Researcher: The target is an Hpt domain-containing protein from Methylobacterium: MADWPKDLDRTTHDQVTNLLGAMHARPLLLMLRGLAADLAGNTDGSLVGPDGLASIHRLKSEAGLMGFARLSAACGAFDDVHAGHGPAGSAIPELRSAIASALLIMDDLTGPADLGQASR

The starting design is a 65-residue minibinder: MNEKNRSPQIDYMIEVLKENAKEKDKERFYFLVNIMLDEVRKGGEFYKPYEEELEKLKKEFKESL

A model of the two together, with the target as the first chain:
């Protein structure tokens, strides 16, 4: 049950959001969630194409900014394998796992309407 | 080219930085700008306009001390 703390570097997340202003965390997480969800919808073939690689470069930086260290690292590892002409498919399972985990964490942090059982 | 390189997340953060580019909290925002530069540079040429904007903000925070 500790995988989520590793998936989110809470120190980085809190540092960036506190430096920016804690009220800005929710809008930023919702924007990041949109990018991550869009990428999650890509096929394996699309991920290794030019549009997929561009999205992974974007996600690497944007996830890192919010403290999603595992996701940022998975994007970087995918990019490194592709740049080294390695089998990019070997990095896809971790990338998909990191995206799925990050989406769950973002949903938990932002909540459906309010955090708690009475959501909309 | 530049329209496809837009990041609503980075746009949002830069707008907040510009609003807080006044004299107080300069060390705080200088530190945040450096964190953002590190991450934006990972995007290479894709995020070059953001890197240029953040370098300007970094200079402004440094000079306003």
């Amino acid at each position: 049950m500790a995988d989520w703390p590793k998936d989110l570097d809470r120190t980085t997340h809190d540092q960036v959001t506190n430096l920016l202003g804690a009220m800005h965390a929710r809008p930023l997480l919702l924007m990041l969630r949109g990018l991550a969800a869009d990428l999650a919808g890509n096929t394996d073939g699309s991920l290794v194409g030019p549009d997929g690689l561009a999205s992974i470069h974007r996600l690497k930086s944007e996830a890192g900014l919010m403290g999603f260290a595992r996701l940022s690292a998975a994007c970087g590892a995918f990019d490194d394998v592709h740049a080294g002409h390695g089998p990019a498919g070997s990095a896809i399972p971790e990338l998909r796992s990191a995206i799925a985990s990050a989406l769950l964490i973002m949903d938990d942090l932002t909540g459906p309407a309010d955090l708690g059982q009475a959501s909309r | 080219m530049n329209e496809k390189n837009r990041s609503p997340q980075i746009d949002y953060m830069i707008e907040v930085l510009k609003e807080n580019a006044k004299e107080k909290d300069k060390e705080r925002f200088y530190f945040l700008v450096n964190i953002m530069l590190d991450e934006v540079r990972k995007g290479g040429e894709f995020y070059k306009p953001y890197e240029e904007e953040l370098e300007k903000l970094k200079k402004e925070f440094k000079e306003s001390l």

Where do they meet?

Modeller: The binder's three helices and an early loop cover a mostly helical site. Target L19, L20, L28, M31 and L65 offer hydrophobic surface, alongside polar H24, R58, S61 and E62. All structures and binding outcomes here are computed predictions, not measurements. Each variant builds on the best design so far, the template.

Researcher: Binder F31, in helix 2, rests against target Q15 and L19. What happens to binding with F31Q?

Modeller: Predicted binding stays about level, so the template stands. Glutamine loses target Q15 but keeps L19, suggesting the ring is dispensable.

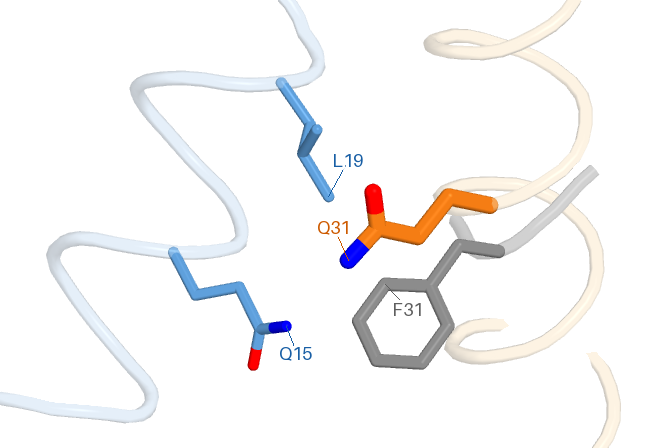
F31Q beside target Q15 and L19, with the old side chain gray, the new one orange and target residues blue. In every panel, a dashed line is a polar contact in that particular model; some don't hold up in repeat predictions, and the text doesn't count them.

Researcher: Binder Q9, in helix 1, touches target L28, M31 and E62, hydrogen-bonding to E62's backbone. What would you expect Q9M to do to binding?

Modeller: Probably strengthen it, and this becomes the template. Methionine contacts target L28, E62, L65 and M66. A flexible nonpolar chain likely suits this greasy patch better than an amide.

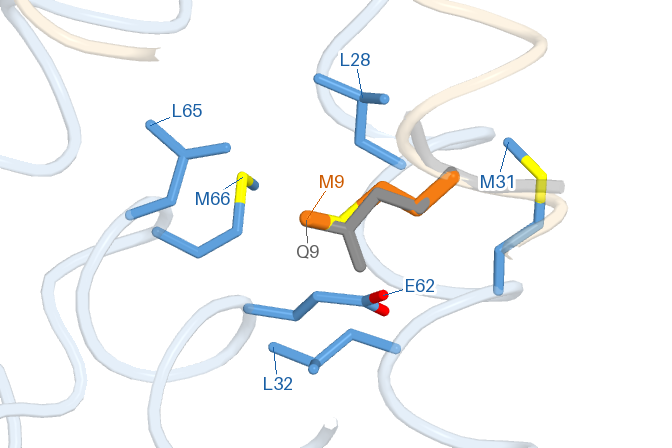
Q9M among target L28, M31, E62, L65 and M66.

Researcher: Binder E23, in helix 1, has no lasting target contact. Does E23K leave the target bound more firmly?

Modeller: No, far less firmly in the prediction. Lysine makes no lasting contact either. Binder L17 and F29 lose target L20, but the contacts offer no clear cause.

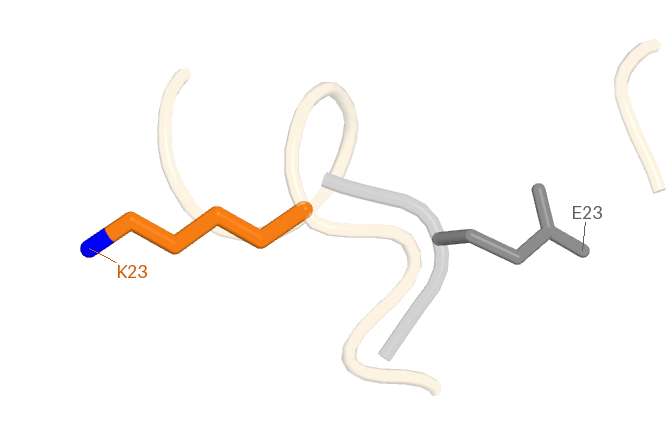
E23K, with the old binder overlaid on the new pose and no target residue nearby.

Researcher: Binder K56, in helix 3, also sits off the interface. Is binding enhanced by K56R?

Modeller: No, it is predicted to be essentially unaltered, so lysine stays. Arginine keeps the charge and remains off the target, which may explain why.

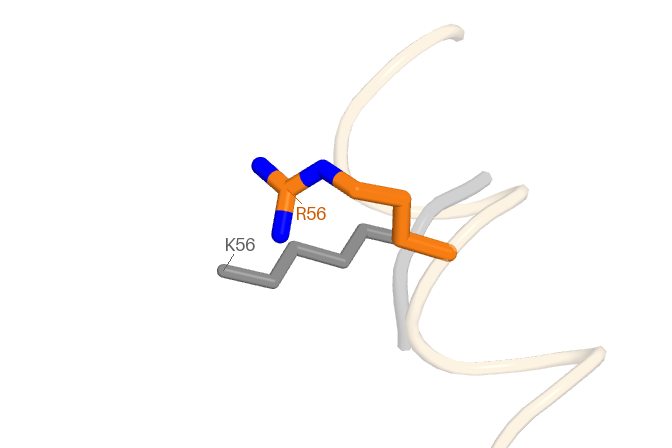
K56R, with no target residue close enough to show.

Researcher: Binder F31 now touches target L19, while the backbone of binder G43, in helix 2, hydrogen-bonds to target S61. Is F31Q with G43A an improvement?

Modeller: Yes, a predicted improvement, and both enter the template. Q31 keeps target L19, while A43 only grazes target S61. Alanine may steady the helix, but G43A is untested alone, so the credit belongs to the pair.

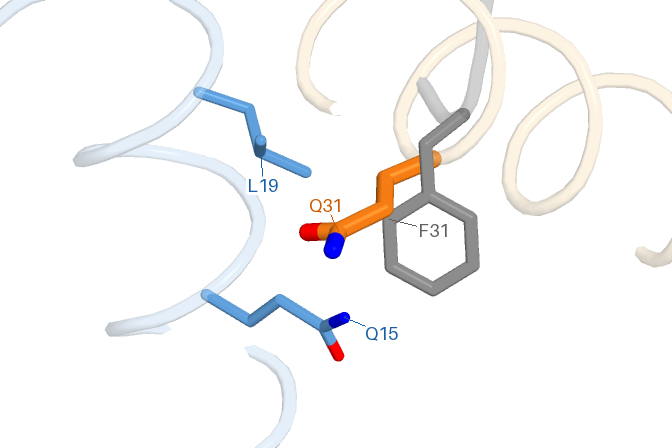
F31Q beside target Q15 and L19.

Researcher: Binder E39, in helix 2, lies against target S61, G64 and L65. What happens with E39K?

Modeller: Predicted binding decreases sharply. Lysine keeps target G64 and L65 but loses S61. A positive charge may be unwelcome near target K60.

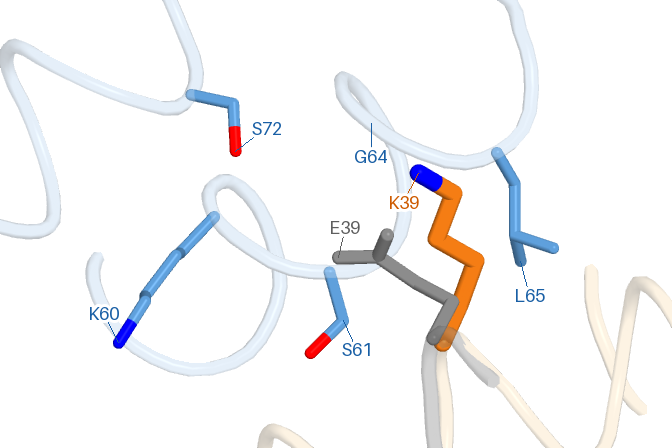
E39K near target K60, S61, G64 and L65.

Researcher: Binder M36, in helix 2, only brushes target L65. What should M36K do to binding?

Modeller: Probably weaken it greatly. Lysine skims target V16 and L65, and binder K4 loses its salt bridge to target D51. Placing a charge beside hydrophobic surface is plausibly costly.

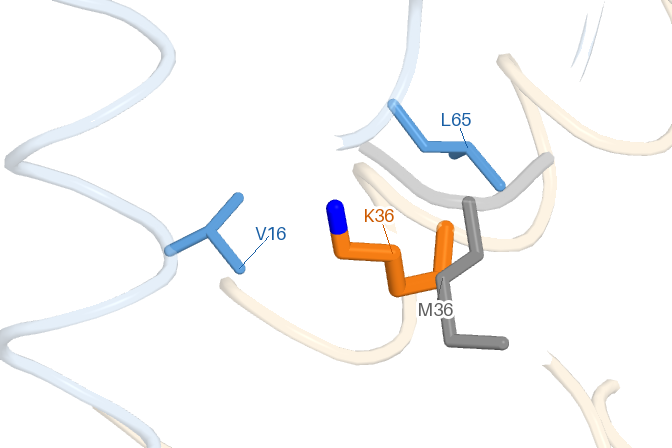
M36K beside target V16 and L65.

Researcher: Binder F46, in helix 3, covers target A54, H57 and R58. Does F46I hold the target more firmly?

Modeller: No, much less firmly, as modelled. Isoleucine reaches only target H57, probably because its shorter, branched chain cannot span what the ring covers.

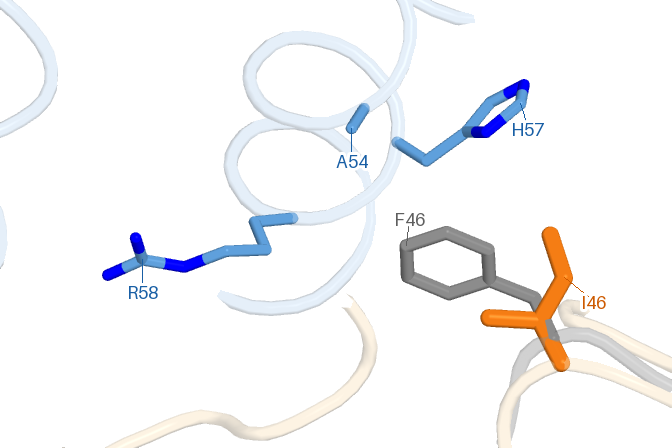
F46I against target A54, H57 and R58.

Researcher: Binder R6, in the loop, hydrogen-bonds through its backbone to target R58, and binder Q31 touches target L19. Is binding enhanced by R6H with Q31L?

Modeller: No, predicted binding is greatly diminished. Both contacts survive, leaving the drop unexplained, and neither substitution can be blamed alone.

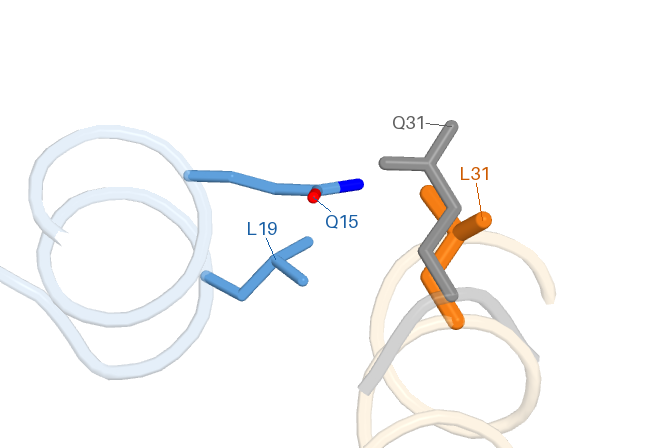
Q31L beside target Q15 and L19.

Researcher: Binder P8, in helix 1, grazes target M31 and R58, while binder Y47, in helix 3, meets target S61. Is P8N with Y47M an improvement?

Modeller: No, a predicted step backward. N8 brushes only target M31, M47 moves to target R58, and binder F46 loses that arginine. Disturbed helix 3 packing may contribute, though the two effects cannot be separated.

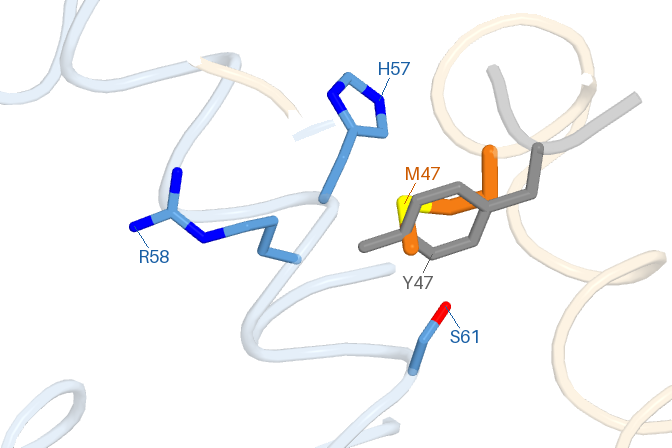
Y47M near target H57, R58 and S61.

Researcher: Returning to binder E39, against target S61, G64 and L65, what happens with E39S?

Modeller: Computed binding decreases. Serine hydrogen-bonds to target S61 and keeps L65 but loses G64. Since lysine also does worse, glutamate's reach and charge may both matter.

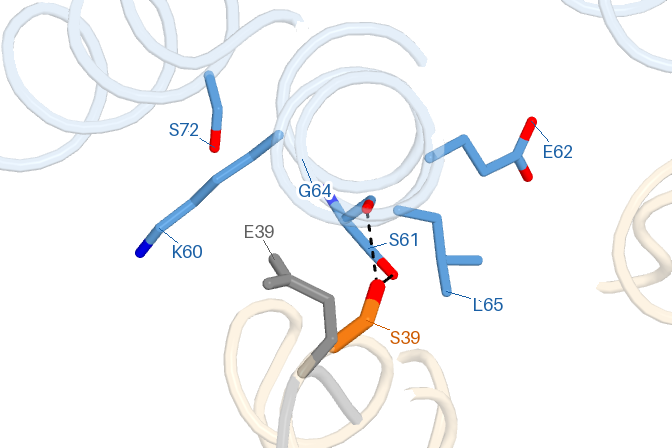
E39S near target K60, S61, G64 and L65.

Researcher: Binder V16, in helix 1, touches target L20 and H24, and binder F46 covers target A54, H57 and R58. What would you expect V16A with F46A to do to binding?

Modeller: Probably weaken it severely. A16 keeps only target L20, and A46 has no stable contact. Lost packing is the likely cause, with each substitution's share unknown.

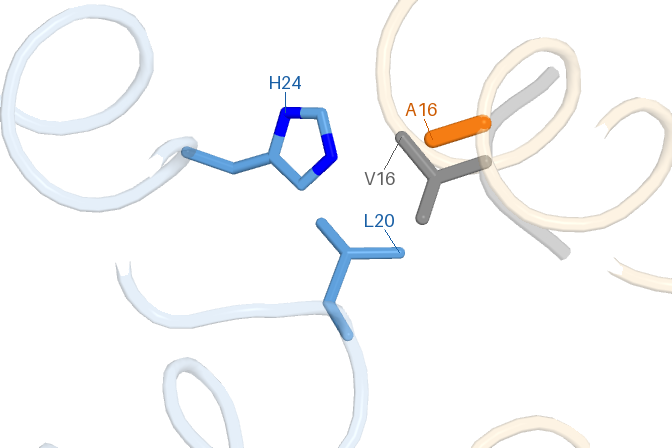
V16A beside target L20 and H24.

Researcher: At that same binder valine, against target L20 and H24, does V16N give a firmer hold?

Modeller: No, a looser one is predicted. Asparagine touches target L20 and hydrogen-bonds to its backbone but, like alanine, loses H24. Valine's nonpolar bulk seems to fit better.

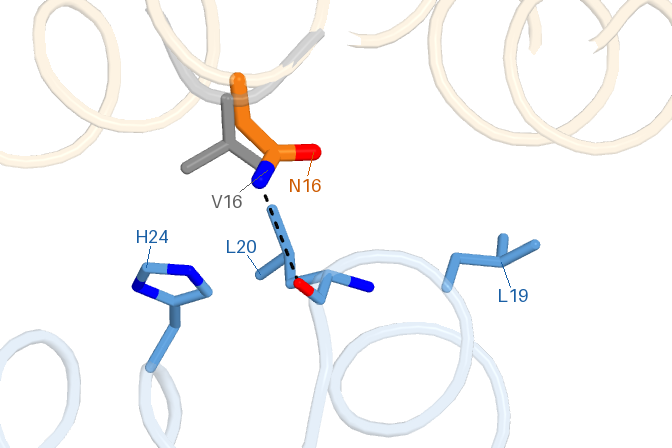
V16N near target L19, L20 and H24.

Researcher: Binder Y47 leans on target S61. Is binding enhanced by Y47H?

Modeller: No, it is expected to diminish. Histidine hydrogen-bonds to target S61, but binder M13 loses target L65. Tyrosine's larger ring may seat the binder better.

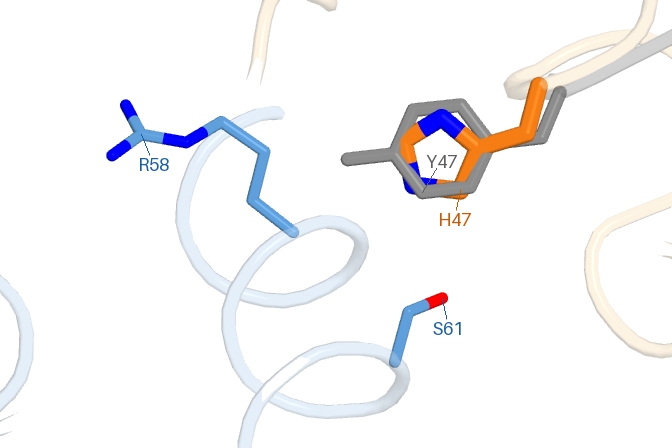
Y47H beside target R58 and S61.

Researcher: Binder L57, in helix 3, makes no persistent target contact. Is L57I an improvement over the template?

Modeller: Yes, a predicted improvement, and it is carried forward. Isoleucine also stays off the target, so contacts do not explain the gain. Packing within the binder is one possibility.

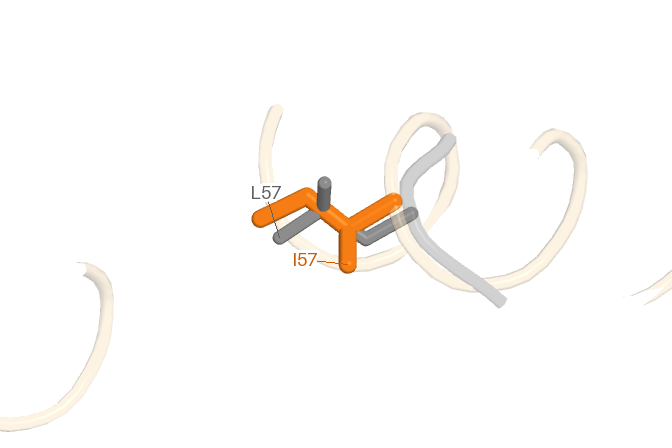
L57I, with no target residue nearby.

Researcher: Binder R6 has that backbone hydrogen bond to target R58. What happens with R6N?

Modeller: Predicted binding falls steeply. The bond persists, but binder M9, M13 and N20 lose target M31, L65 and L19, respectively. Arginine may help position the binder indirectly, which would also fit the variant containing R6H.

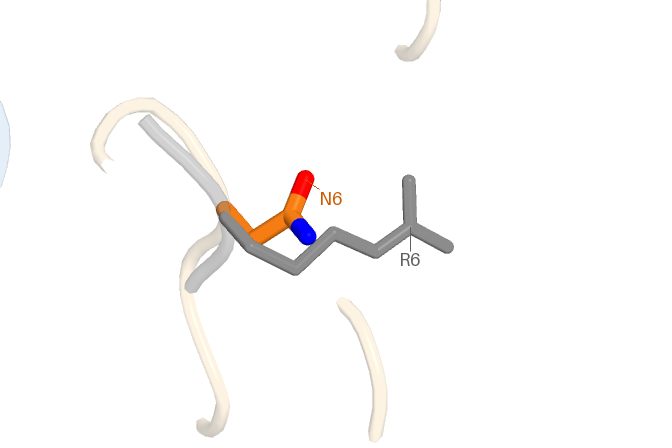
R6N, with no target residue close enough to show.

Researcher: Which design is best overall?

Modeller: The one carrying Q9M, F31Q, G43A and L57I: MNEKNRSPMIDYMIEVLKENAKEKDKERFYQLVNIMLDEVRKAGEFYKPYEEELEKIKKEFKESL

It is predicted to bind far better than the start, with a confidently modelled interface.

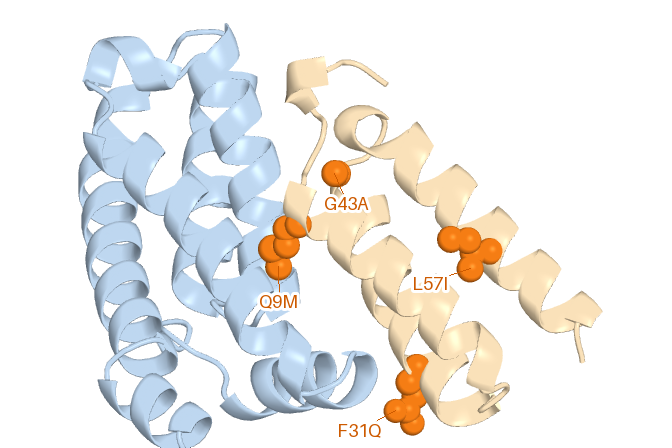
The final complex, with the target pale blue, the binder pale orange and the substituted side chains as orange spheres.

Researcher: What does this target want from a binder?

Modeller: The predictions favor a hydrophobic centre. That means methionine at binder position 9, against target M31 and M66, and valine at 16, against target L20 and H24. Binder Y12, M13, L32 and I35 extend the packing, though they are untested. Alongside, the favored binder residues are phenylalanine at 46, spanning target A54, H57 and R58, and glutamate at 39 and tyrosine at 47, both meeting target S61.

Elsewhere in the binder, the predictions favor pairing Q31 with A43, using I57, and keeping R6 and E23. They argue against lysine at 23, 36 or 39, against smaller side chains at 46, and against trading packing for a new hydrogen bond at 16, 39 or 47.